Nanobody variants against a Bacteroidota response regulator

The surface covered by the starting nanobody comprised a helix, a neighboring strand and the edge of a second helix on the target, a DNA-binding response regulator from Bacteroidota. All structures were models, and the effect of each change on binding was computed, not measured.

Target sequence: MIRILLIDDHPIISKGIQEMFRGRRDGVCLTCHTDTVDNAIRKFGEDRFNLVLLDLFLGSNSDPIDNIRRIKEAYPHSPVVIFSTESREIWKIKTLSAGADGYIEKVADAREIKQVLSGITQAFAERKKNAESATGRSPDKISVTKSDLILSDGQLEILRLMRKGCQQKEIAVLMDMKLSGVEKSLRQMREKLRVGTTIELVVKCIKIGLLP

Starting nanobody: QVQLQESGGGLVAAGGSLRLSCAASGNTSGIYSMGWYRQAPGKERELVASIFTSGYTTYADSVKGRFTISRDNAKNTVYLAMASLKPEDTAVYYCAAFLGYTGPSFVIFNRDPAYWGQGTQVTVSS

This is the structural model for those sequences.
Amino acid sequence: MIRILLIDDHPIISKGIQEMFRGRRDGVCLTCHTDTVDNAIRKFGEDRFNLVLLDLFLGSNSDPIDNIRRIKEAYPHSPVVIFSTESREIWKIKTLSAGADGYIEKVADAREIKQVLSGITQAFAERKKNAESATGRSPDKISVTKSDLILSDGQLEILRLMRKGCQQKEIAVLMDMKLSGVEKSLRQMREKLRVGTTIELVVKCIKIGLLP
Amino acid sequence: QVQLQESGGGLVAAGGSLRLSCAASGNTSGIYSMGWYRQAPGKERELVASIFTSGYTTYADSVKGRFTISRDNAKNTVYLAMASLKPEDTAVYYCAAFLGYTGPSFVIFNRDPAYWGQGTQVTVSS
């Protein structure tokens, strides 16, 4: 379940997000909303949400880059996704370099928004699931996608950890595997999906539904 | 894939200057940013400077005003000009490359480097 803290000073945006994601079947809900970074930090702890959706321009007196840094400092375990009408490339780069994990233009439709947010939430959900099942989780072979491409449970777990930003060495430790085994699995997945890089692999798997 | 090769490290007196180079080769598509990390003995690796494909640059507070990152697109090479060096700048310096994905109305950026160089030692003597 994606639980959103929305920081946006336009009430129509909060209403729009609520209307886009009404049912529990979407896996997305707006749990906290406020109009400034100061109000957010004062009112809400990380127990209330697992993702921050941050408007780029919060009124005439706020510095967008400072806002991102303050949110990352206050909420170090929560991804920060910029949600803005601003489409210029320089702002996307500035915000990502300041610590944002993604950038969504407000012209994006509900499917695009859900796709990005679901990708980020999947990484956090897999971390929690792995911690709970560290005591000997059996390897299931069943694909979780509607694709005719079938990946083993071990391959899916490697991919989920890659999405979370884990390095291959960390994945080897977490899964009790040799590093060469992780590298071989990634190569096999890249060949199967006909992609050249690991990030292309992750993105293609999100696009075709192998990583919901 | 991508190979990153650093050069330009060495021993220098405090107050001196060095220029590090990182040549990238292979399939560089998908690289959204390149940067320099450093790791002093007993410390974690830290990002000191980065440059995005747009030319936008970032710096750690500890090196602002002393270090300059730049890019030569013709040579596929990123440089770190280090001036006013201090003993605290002593570290192994690593070149890194970062991947990103740009969709129609969104960007996802992987903040962990996908590729690393082997490192070059910079030692600043008192």
């Amino acid at each position: 379940m994606i639980r959103i803290l929305l920081i946006d000073d336009h009430p129509i945006i909060s209403k729009g997000i609520q209307e886009m994601f009404r049912g529990r079947r979407d896996g997305v809900c707006l749990t906290c909303h406020t109009d400034t970074v100061d109000n957010a930090i004062r009112k809400f702890g990380e127990d209330r949400f697992n993702l921050v959706l941050l408007d780029l321009f919060l009124g005439s007196n706020s510095d967008p880059i400072d806002n991102i840094r303050r949110i990352k400092e206050a909420y170090p375990h929560s991804p920060v996704v910029i949600f803005s009408t601003e489409s210029r490339e320089i702002w996307k780069i500035k915000t990502l370099s300041a610590g944002a994990d993604g950038y969504i233009e407000k012209v994006a439709d509900a499917r695009e928004i859900k796709q990005v947010l679901s990708g980020i939430t999947q990484a956090f959900a897999e971390r929690k699931k792995n911690a709970e099942s560290a005591t000997g989780r059996s390897p299931d072979k069943i694909s979780v996608t509607k694709s005719d491409l079938i990946l083993s449970d071990g391959q899916l777990e490697i991919l989920r950890l890659m999405r979370k930003g884990c390095q291959q060495k960390e994945i080897a430790v977490l899964m009790d595997m040799k590093l060469s085994g992780v590298e071989k699995s990634l190569r096999q997945m890249r060949e199967k999906l006909r992609v050249g890089t690991t990030i292309e692999l992750v993105v293609k798997c999100i696009k075709i539904g192998l990583l919901p | 894939q991508v190979q990153l090769q650093e050069s330009g490290g060495g021993l220098v007196a405090a107050g001196g200057s060095l220029r590090l180079s990182c040549a990238a080769s292979g399939n560089t598509s998908g690289i959204y940013s390149m940067g320099w990390y450093r790791q002093a003995p007993g410390k974690e690796r830290e990002l000191v400077a980065s440059i995005f494909t747009s030319g936008y640059t970032t710096y750690a507070d500890s090196v602002k005003g002393r270090f300059t990152i730049s890019r030569d697109n013709a040579k596929n090479t990123v440089y770190l000009a280090m001036a006013s060096l201090k003993p605290e700048d002593t570290a192994v310096y690593y070149c890194a490359a970062f991947l990103g994905y740009t969709g129609p109305s969104f960007v996802i950026f992987n903040r962990d480097p996908a590729y690393w160089g082997q490192g070059t030692q910079v030692t600043v003597s008192s």

Residues are numbered sequentially along each chain, not by an antibody scheme. Initially, the binder's Tyr32 in CDR1 and Phe52 and Tyr56 in CDR2 gathered around the target's Ile93. CDR3 made backbone hydrogen bonds to the target's Tyr103 and Glu105 and rested against its Leu96, Ile104 and Val116. Each variant was compared with its parent sequence, the best design up to that point.

The first variant changed threonine 102 to serine and valine 107 to phenylalanine, both in CDR3, and ranked worse. Thr102 had no steady contact, whereas Val107 had leaned on the target's Leu96 and paired its backbone with Tyr103. The variant could not be placed reliably on the target. A ring may have crowded the valine's site, although the mutations were not tested separately. The starting sequence remained the parent.

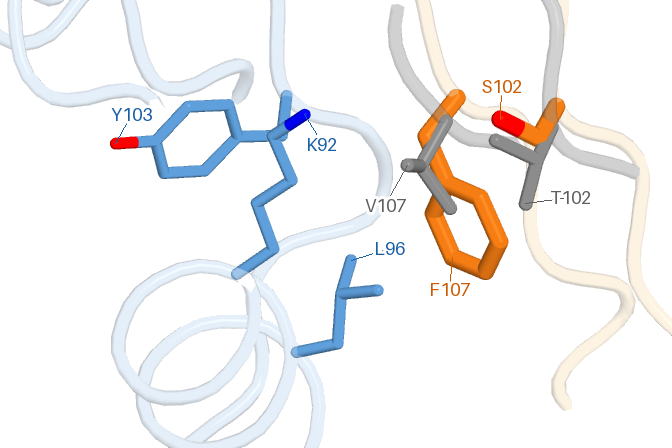
Valine 107 to phenylalanine and threonine 102 to serine, overlaid on the parent pose near Lys92, Leu96 and Tyr103, with old side chains gray, new ones orange and target residues blue. These views use one predicted model apiece and draw its polar contacts as dashes; only those that persist from model to model count as bonds in the text.

Mutating phenylalanine 106 to tyrosine and asparagine 110 to leucine in CDR3 was predicted to strengthen binding. Tyr106 kept the ring's contacts with the target's Ile104 and Val116 and added Ile199. Asn110 had lacked a steady partner, but Leu110 met the target's Ile206, plausibly burying more nonpolar surface. The binder's Tyr101 also reached Ile199, while its Tyr32 lost a hydrogen bond to the target's Glu89. Both mutations were carried forward.

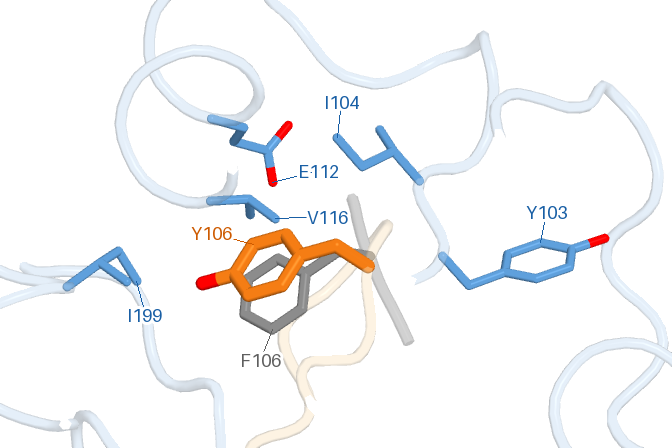
Phenylalanine 106 to tyrosine, with the target's Ile104, Val116 and Ile199.

With phenylalanine 52 to tyrosine and serine 54 to asparagine in CDR2, plus valine 107 to phenylalanine, predicted binding was greatly reduced. Phe52 had rested on the target's Ile93, Ser54 had grazed it, and Val107 had bonded through its backbone to Tyr103. No dependable complex emerged. The recurrence of Phe107 cast suspicion on it without clearing the other two mutations.

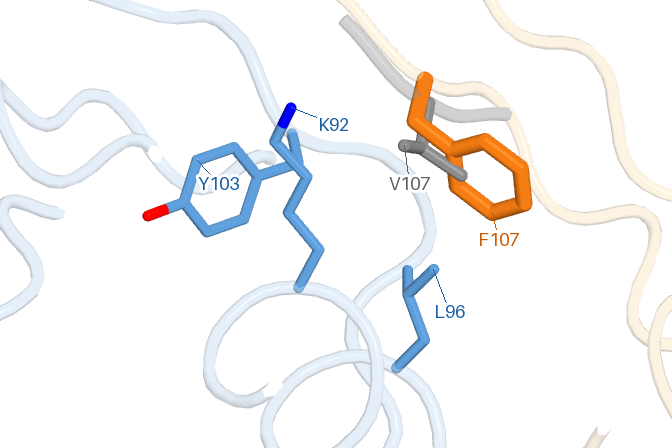
Valine 107 to phenylalanine, with the target's Lys92, Leu96 and Tyr103.

A variant combining glycine 30 to asparagine in CDR1, phenylalanine 52 to tyrosine and alanine 114 to glycine in CDR3 ranked better. Gly30 had offered only a backbone hydrogen bond to the target's Arg163. Asn30, whose amide can both donate and accept hydrogen bonds, bonded to Arg163 and the Leu211 backbone and lay against Ile206. Tyr52 stayed on the target's Ile93 and gained a hydrogen bond to Ser97, while position 114 had no steady contact before or after.

Elsewhere, the binder's Ser29 and Asp112 gained hydrogen bonds to Arg163 and Lys207 respectively, and its Tyr32 met Leu96, though its Tyr101 left Ile199. The added polar contacts may explain the gain. All three mutations entered the parent sequence.

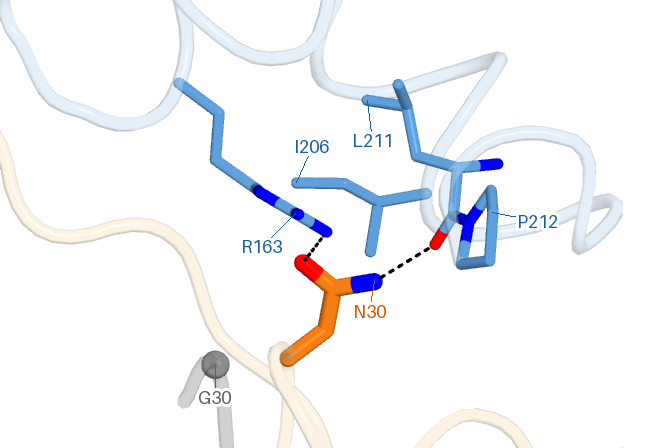
Glycine 30 to asparagine, with the target's Arg163, Ile206, Leu211 and Pro212.

Asparagine 27 to tyrosine in CDR1, with leucine 99 to lysine and arginine 111 to histidine in CDR3, was predicted to weaken binding sharply. The pose shifted. Position 27 moved from the target's Gly209 and Pro212 to Asp153 and Glu157, and Lys99 formed a salt bridge with Asp153 in place of leucine's contact with Ile206. His111 lost arginine's salt bridge to the target's Asp101 and its hydrogen bond to the Leu96 backbone. The binder's Ser29 and Asn30 also let go of Arg163. The new charge pair apparently could not repay these losses, and the parent was retained.

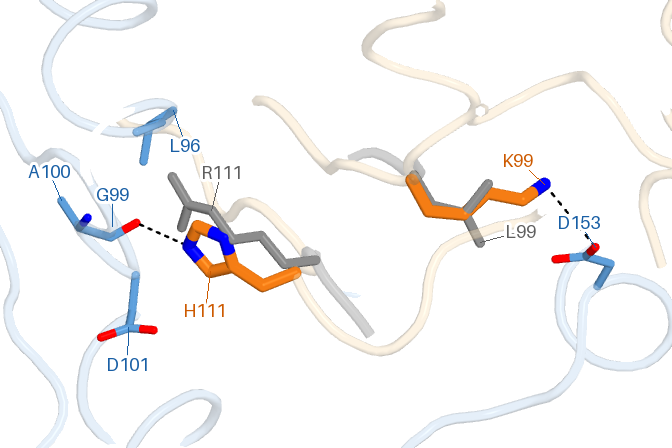
Arginine 111 to histidine and leucine 99 to lysine, with the parent overlaid on the new pose near the target's Leu96, Asp101 and Asp153.

Changing serine 29 to tyrosine in CDR1 and valine 107 to arginine gave a variant that ranked far worse. Ser29 had hydrogen-bonded to the target's Arg163 and Pro212 backbone, and Val107 had sat against Leu96. The resulting pose was too uncertain to interpret. Both mutations added bulk, and arginine may have been a poor match for a nonpolar neighbor.

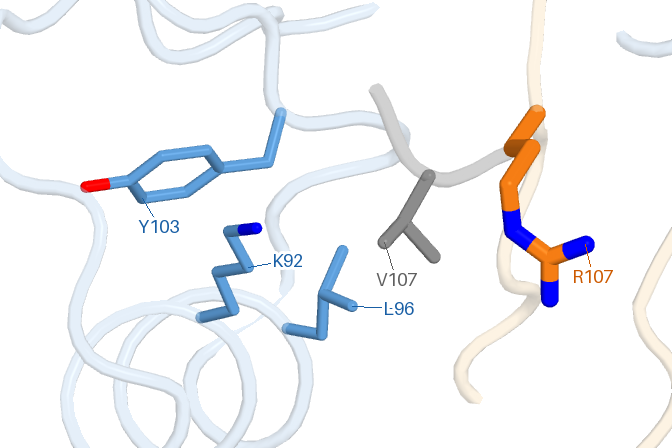
Valine 107 to arginine, overlaid on the parent pose near the target's Lys92, Leu96 and Tyr103.

Three CDR3 mutations, valine 107 to serine, aspartate 112 to glutamine and proline 113 to tryptophan, strongly reduced predicted binding. In the parent, Asp112 touched the target's Arg127 and bonded through its backbone to Lys207, which Pro113 brushed. No convincing placement was found. Serine could still make valine's backbone bond to the target's Tyr103, but it is less hydrophobic and less inclined to form a strand. Losing proline's rigidity may also have mattered.

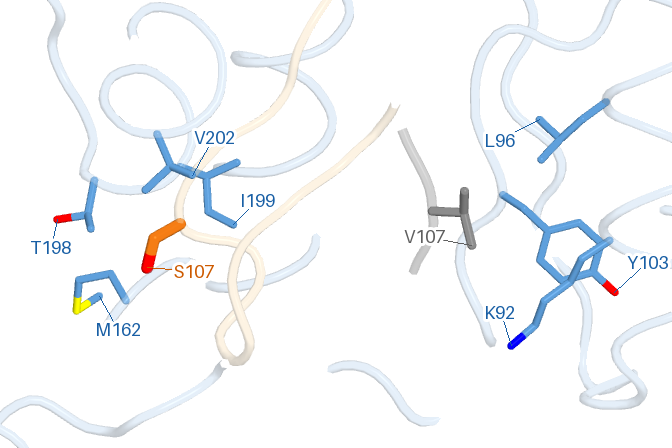
Valine 107 to serine, overlaid on the parent pose near the target's Lys92, Leu96 and Tyr103.

The variant carrying asparagine 27 to isoleucine, serine 54 to lysine and glycine 100 to histidine in CDR3 was predicted to bind more weakly. Ile27 stayed on the target's Pro212 but lost the hydrogen bond to the Gly209 backbone, which a hydrocarbon side chain cannot make. Lys54 added Ile93 to serine's contact with Glu89, and His100, like glycine, only skimmed Ile206. The binder's Tyr101 gained a bond to the Met162 backbone, but its Arg111 lost the salt bridge and its Asp112 the bond to Lys207. The polar losses may have outweighed the gains.

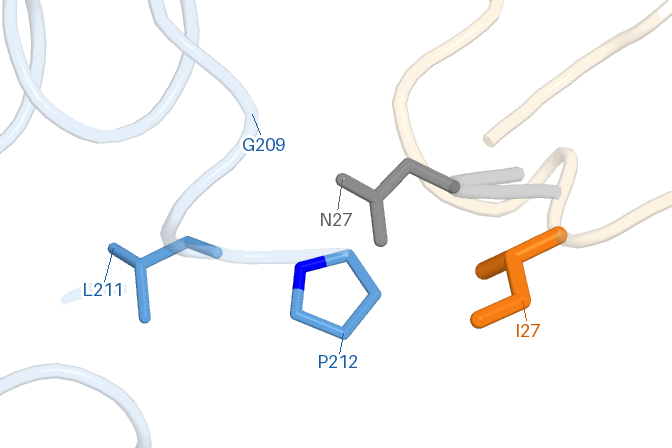
Asparagine 27 to isoleucine, with the target's Gly209, Leu211 and Pro212.

Predicted binding also fell with asparagine 27 to serine and proline 113 to aspartate. The shorter Ser27 lost the hydrogen bond to the target's Gly209 and made only glancing contacts there. Asp113 traded slight contact with Lys207 for equally slight contact around Pro139. The binder's Asp112 gained a salt bridge to Lys207, but its Leu110 left that residue and its Arg111 again lost the bridge to the target's Asp101, suggesting an unfavorable rearrangement of CDR3.

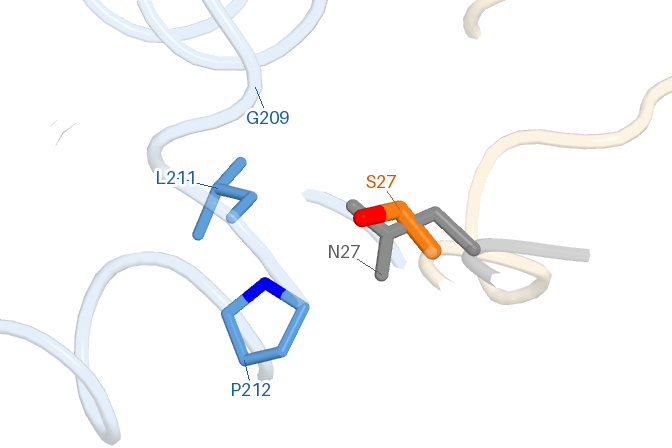
Asparagine 27 to serine, with the target's Gly209, Leu211 and Pro212.

Asparagine 30 to proline, paired with phenylalanine 109 to tryptophan in CDR3, ranked worse. Pro30 still touched the target's Ile206 but, lacking a polar side chain and a backbone NH, made neither bond to Arg163 and Leu211. Trp109 preserved the contact with the target's Leu96 and the backbone pairing with Asp101, and lay against that aspartate too. The binder's Ile108 gained Val203, while its Asp112 lost the bond to Lys207. The missing hydrogen bonds seemed the likelier cause.

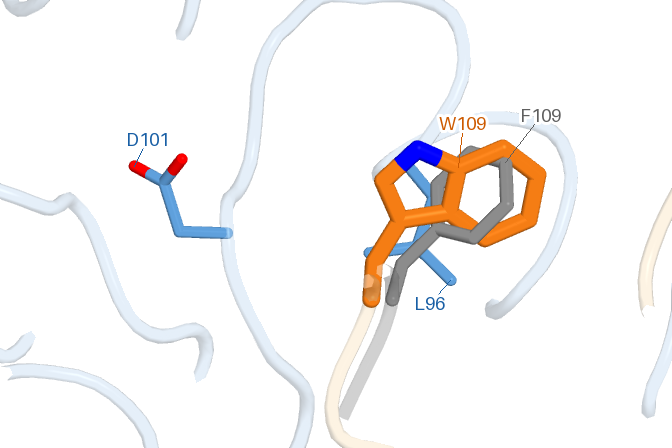
Phenylalanine 109 to tryptophan, with the target's Leu96 and Asp101.

For serine 105 to arginine, tyrosine 106 to phenylalanine and arginine 111 to serine, all in CDR3, predicted binding was essentially unchanged. Arg105 kept the backbone pairing with the target's Glu105 and added a salt bridge to its Glu112. Phe106 matched tyrosine's contacts. Ser111 gave up arginine's bonds to the target's Leu96, Ala100 and Asp101 and bonded to Arg127 instead. Gains and losses may have cancelled, and the parent sequence stayed as it was.

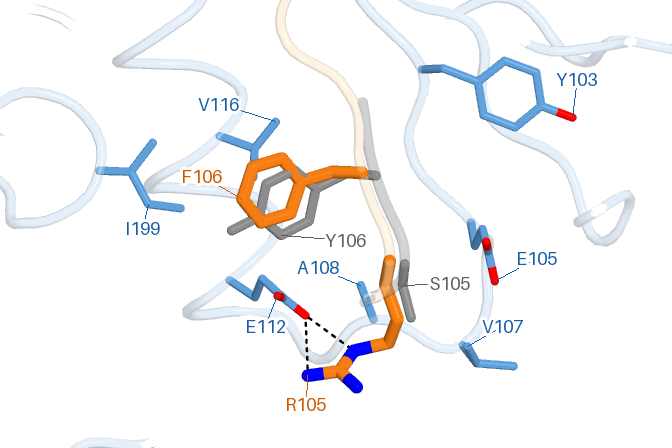
Serine 105 to arginine and tyrosine 106 to phenylalanine, with the target's Glu105, Glu112, Val116 and Ile199.

In CDR1, asparagine 30 to tryptophan with tyrosine 32 to phenylalanine was predicted to weaken binding substantially. Asn30 had linked the target's Arg163 and Leu211, and Tyr32 had rested on Leu96. The model settled on no trustworthy pose. Replacing a small amide with a bulky indole looked more disruptive than removing a hydroxyl, but neither mutation was isolated.

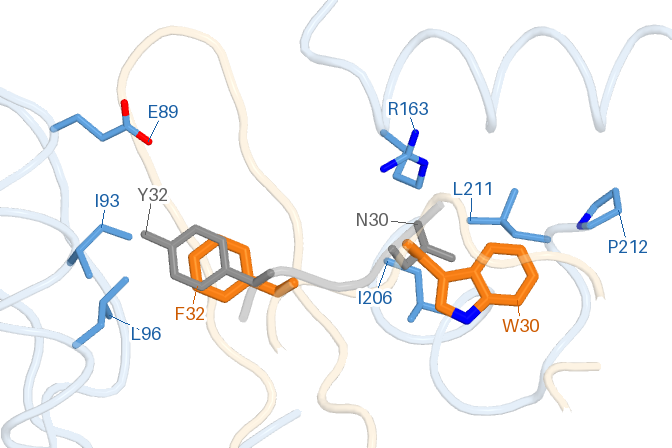
Asparagine 30 to tryptophan and tyrosine 32 to phenylalanine, with the target's Leu96, Arg163, Ile206 and Leu211.

A variant with tyrosine 106 to isoleucine, phenylalanine 109 to isoleucine and leucine 110 to phenylalanine ranked far worse. The original CDR3 side chains had covered the target's Ile104, Val116 and Ile199, its Leu96, and its Ile206, respectively. Although all three replacements were hydrophobic, the binder could no longer be positioned with confidence, suggesting that shape mattered as well.

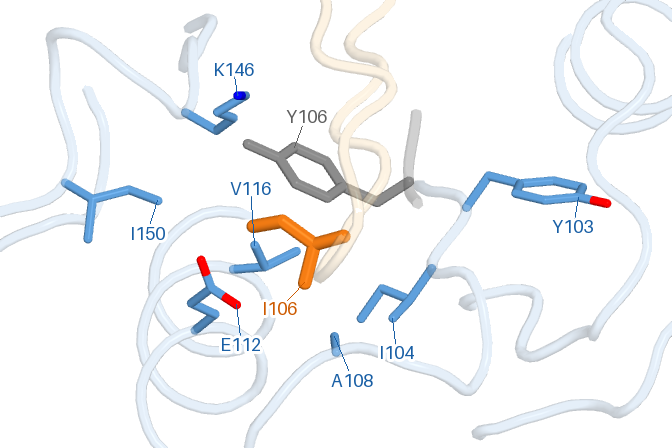
Tyrosine 106 to isoleucine, with the target's Ile104, Glu112 and Val116.

Predicted binding was improved by threonine 58 to valine in CDR2 together with tyrosine 106 to phenylalanine. Thr58 had no steady contact, and Val58 only grazed the target's Ser97. Phe106 touched Ile104, Glu112, Val116 and Ile199 just as tyrosine had, and the binder's Ser29 lost its bond to Arg163. These contacts did not explain the improvement, though they suggested that the hydroxyl at 106 was dispensable. This variant became the parent.

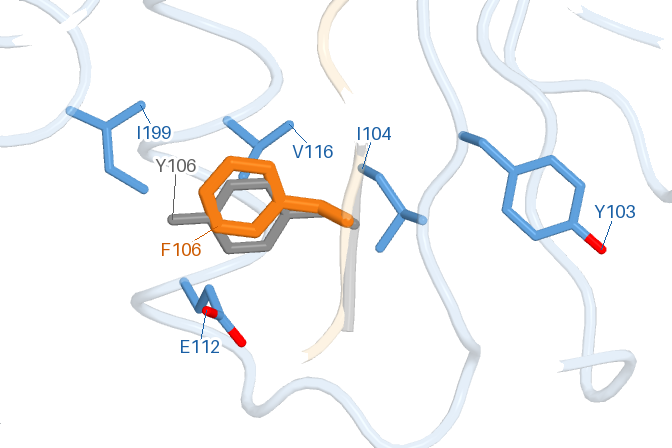
Tyrosine 106 to phenylalanine, with the target's Ile104, Glu112, Val116 and Ile199.

Valine 107 to alanine, isoleucine 108 to leucine and arginine 111 to proline gave a variant predicted to bind much more weakly. Val107 had contacted the target's Leu96, Ile108 its Val116 and Ile120, and Arg111 had bridged to its Asp101, albeit near the like-charged Arg127. No credible pose remained. Removing two beta-branched residues, which favor an extended backbone, may have unsettled CDR3, as may the proline.

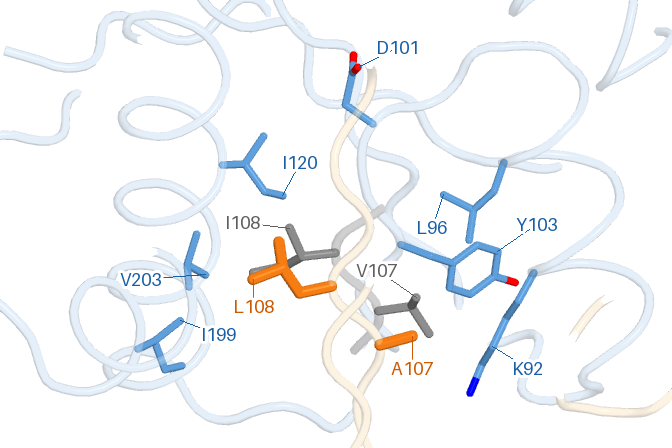
Isoleucine 108 to leucine and valine 107 to alanine, overlaid on the parent pose near the target's Leu96, Tyr103 and Ile120.

The combination of asparagine 27 to phenylalanine, tyrosine 101 to glutamate in CDR3 and valine 107 to methionine ranked far worse. Asn27 had touched the target's Pro212, and Tyr101 had lain against Arg163, Val202, Val203 and Ile206. The variant's placement was unreliable. Glutamate may have put a charge on a largely nonpolar patch, and flexible methionine may have fitted Leu96 less well than valine.

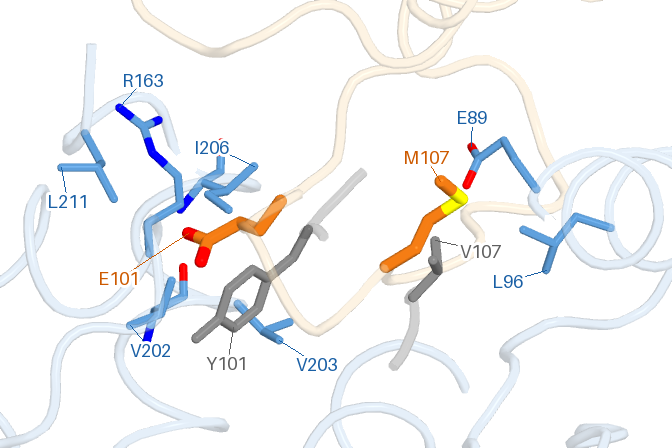
Tyrosine 101 to glutamate and valine 107 to methionine, overlaid on the parent pose near the target's Leu96, Arg163, Val202 and Ile206.

Tyrosine 32 to aspartate, phenylalanine 106 to leucine and valine 107 to aspartate together reduced predicted binding severely, and no well-defined complex was obtained. Tyr32 and Val107 had both contacted the target's Leu96, where carboxylates would probably be costly to bury. Leucine may also have covered less of Ile104, Val116 and Ile199 than the ring did.

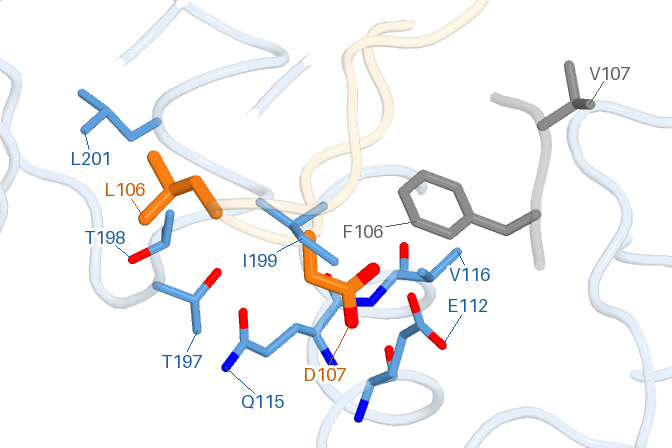
Phenylalanine 106 to leucine and valine 107 to aspartate, overlaid on the parent pose near the target's Glu112, Val116 and Ile199.

The best design was the variant that introduced Val58 and restored Phe106. It differed from the start by glycine 30 to asparagine, phenylalanine 52 to tyrosine, threonine 58 to valine, asparagine 110 to leucine and alanine 114 to glycine. It ranked far better than the start, and its interface was modelled with confidence.

Final nanobody: QVQLQESGGGLVAAGGSLRLSCAASGNTSNIYSMGWYRQAPGKERELVASIYTSGYTVYADSVKGRFTISRDNAKNTVYLAMASLKPEDTAVYYCAAFLGYTGPSFVIFLRDPGYWGQGTQVTVSS

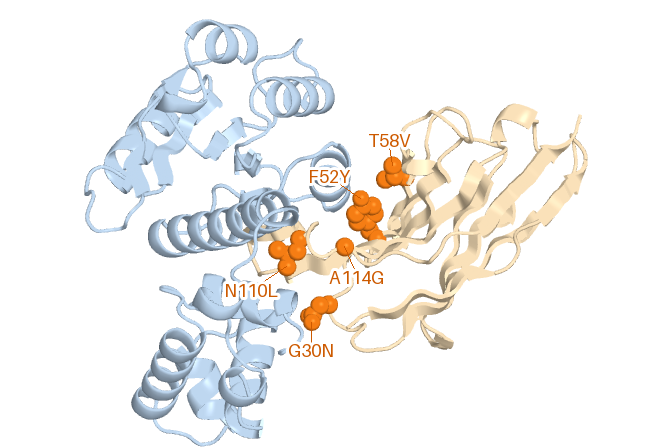
The final complex, with the target pale blue, the binder pale orange and side chains that differ from the start as orange spheres.

The predictions favored a CDR3 whose backbone at 105, 107 and 109 paired with the target's Glu105, Tyr103 and Asp101, while its side chains covered hydrophobic surface. That meant aromatic rings at binder positions 106 and 109, Ile108 against Val116 and Ile120, Tyr101 over Val202 and Val203, and leucines at 99 and 110 against Ile206. Valine appeared best suited to position 107, beside the target's Leu96. Every variant replacing it lost a reliable pose, although each also carried other mutations.

Around this core, the predictions favored the binder's Asn30 bonding to Arg163 and Leu211, small polar residues at 27 and 29 near Pro212, with asparagine preferred at 27, and tyrosines at 32, 52 and 56 along the helix bearing Ile93 and Leu96. Arg111 paired with the target's Asp101, though one variant lost it without a net predicted cost. With the caution that mutations were always tested in groups, the predictions argued against bulky rings at 27, 29 and 30, charges on the hydrophobic patches, and reshaping the CDR3 side chains that covered them.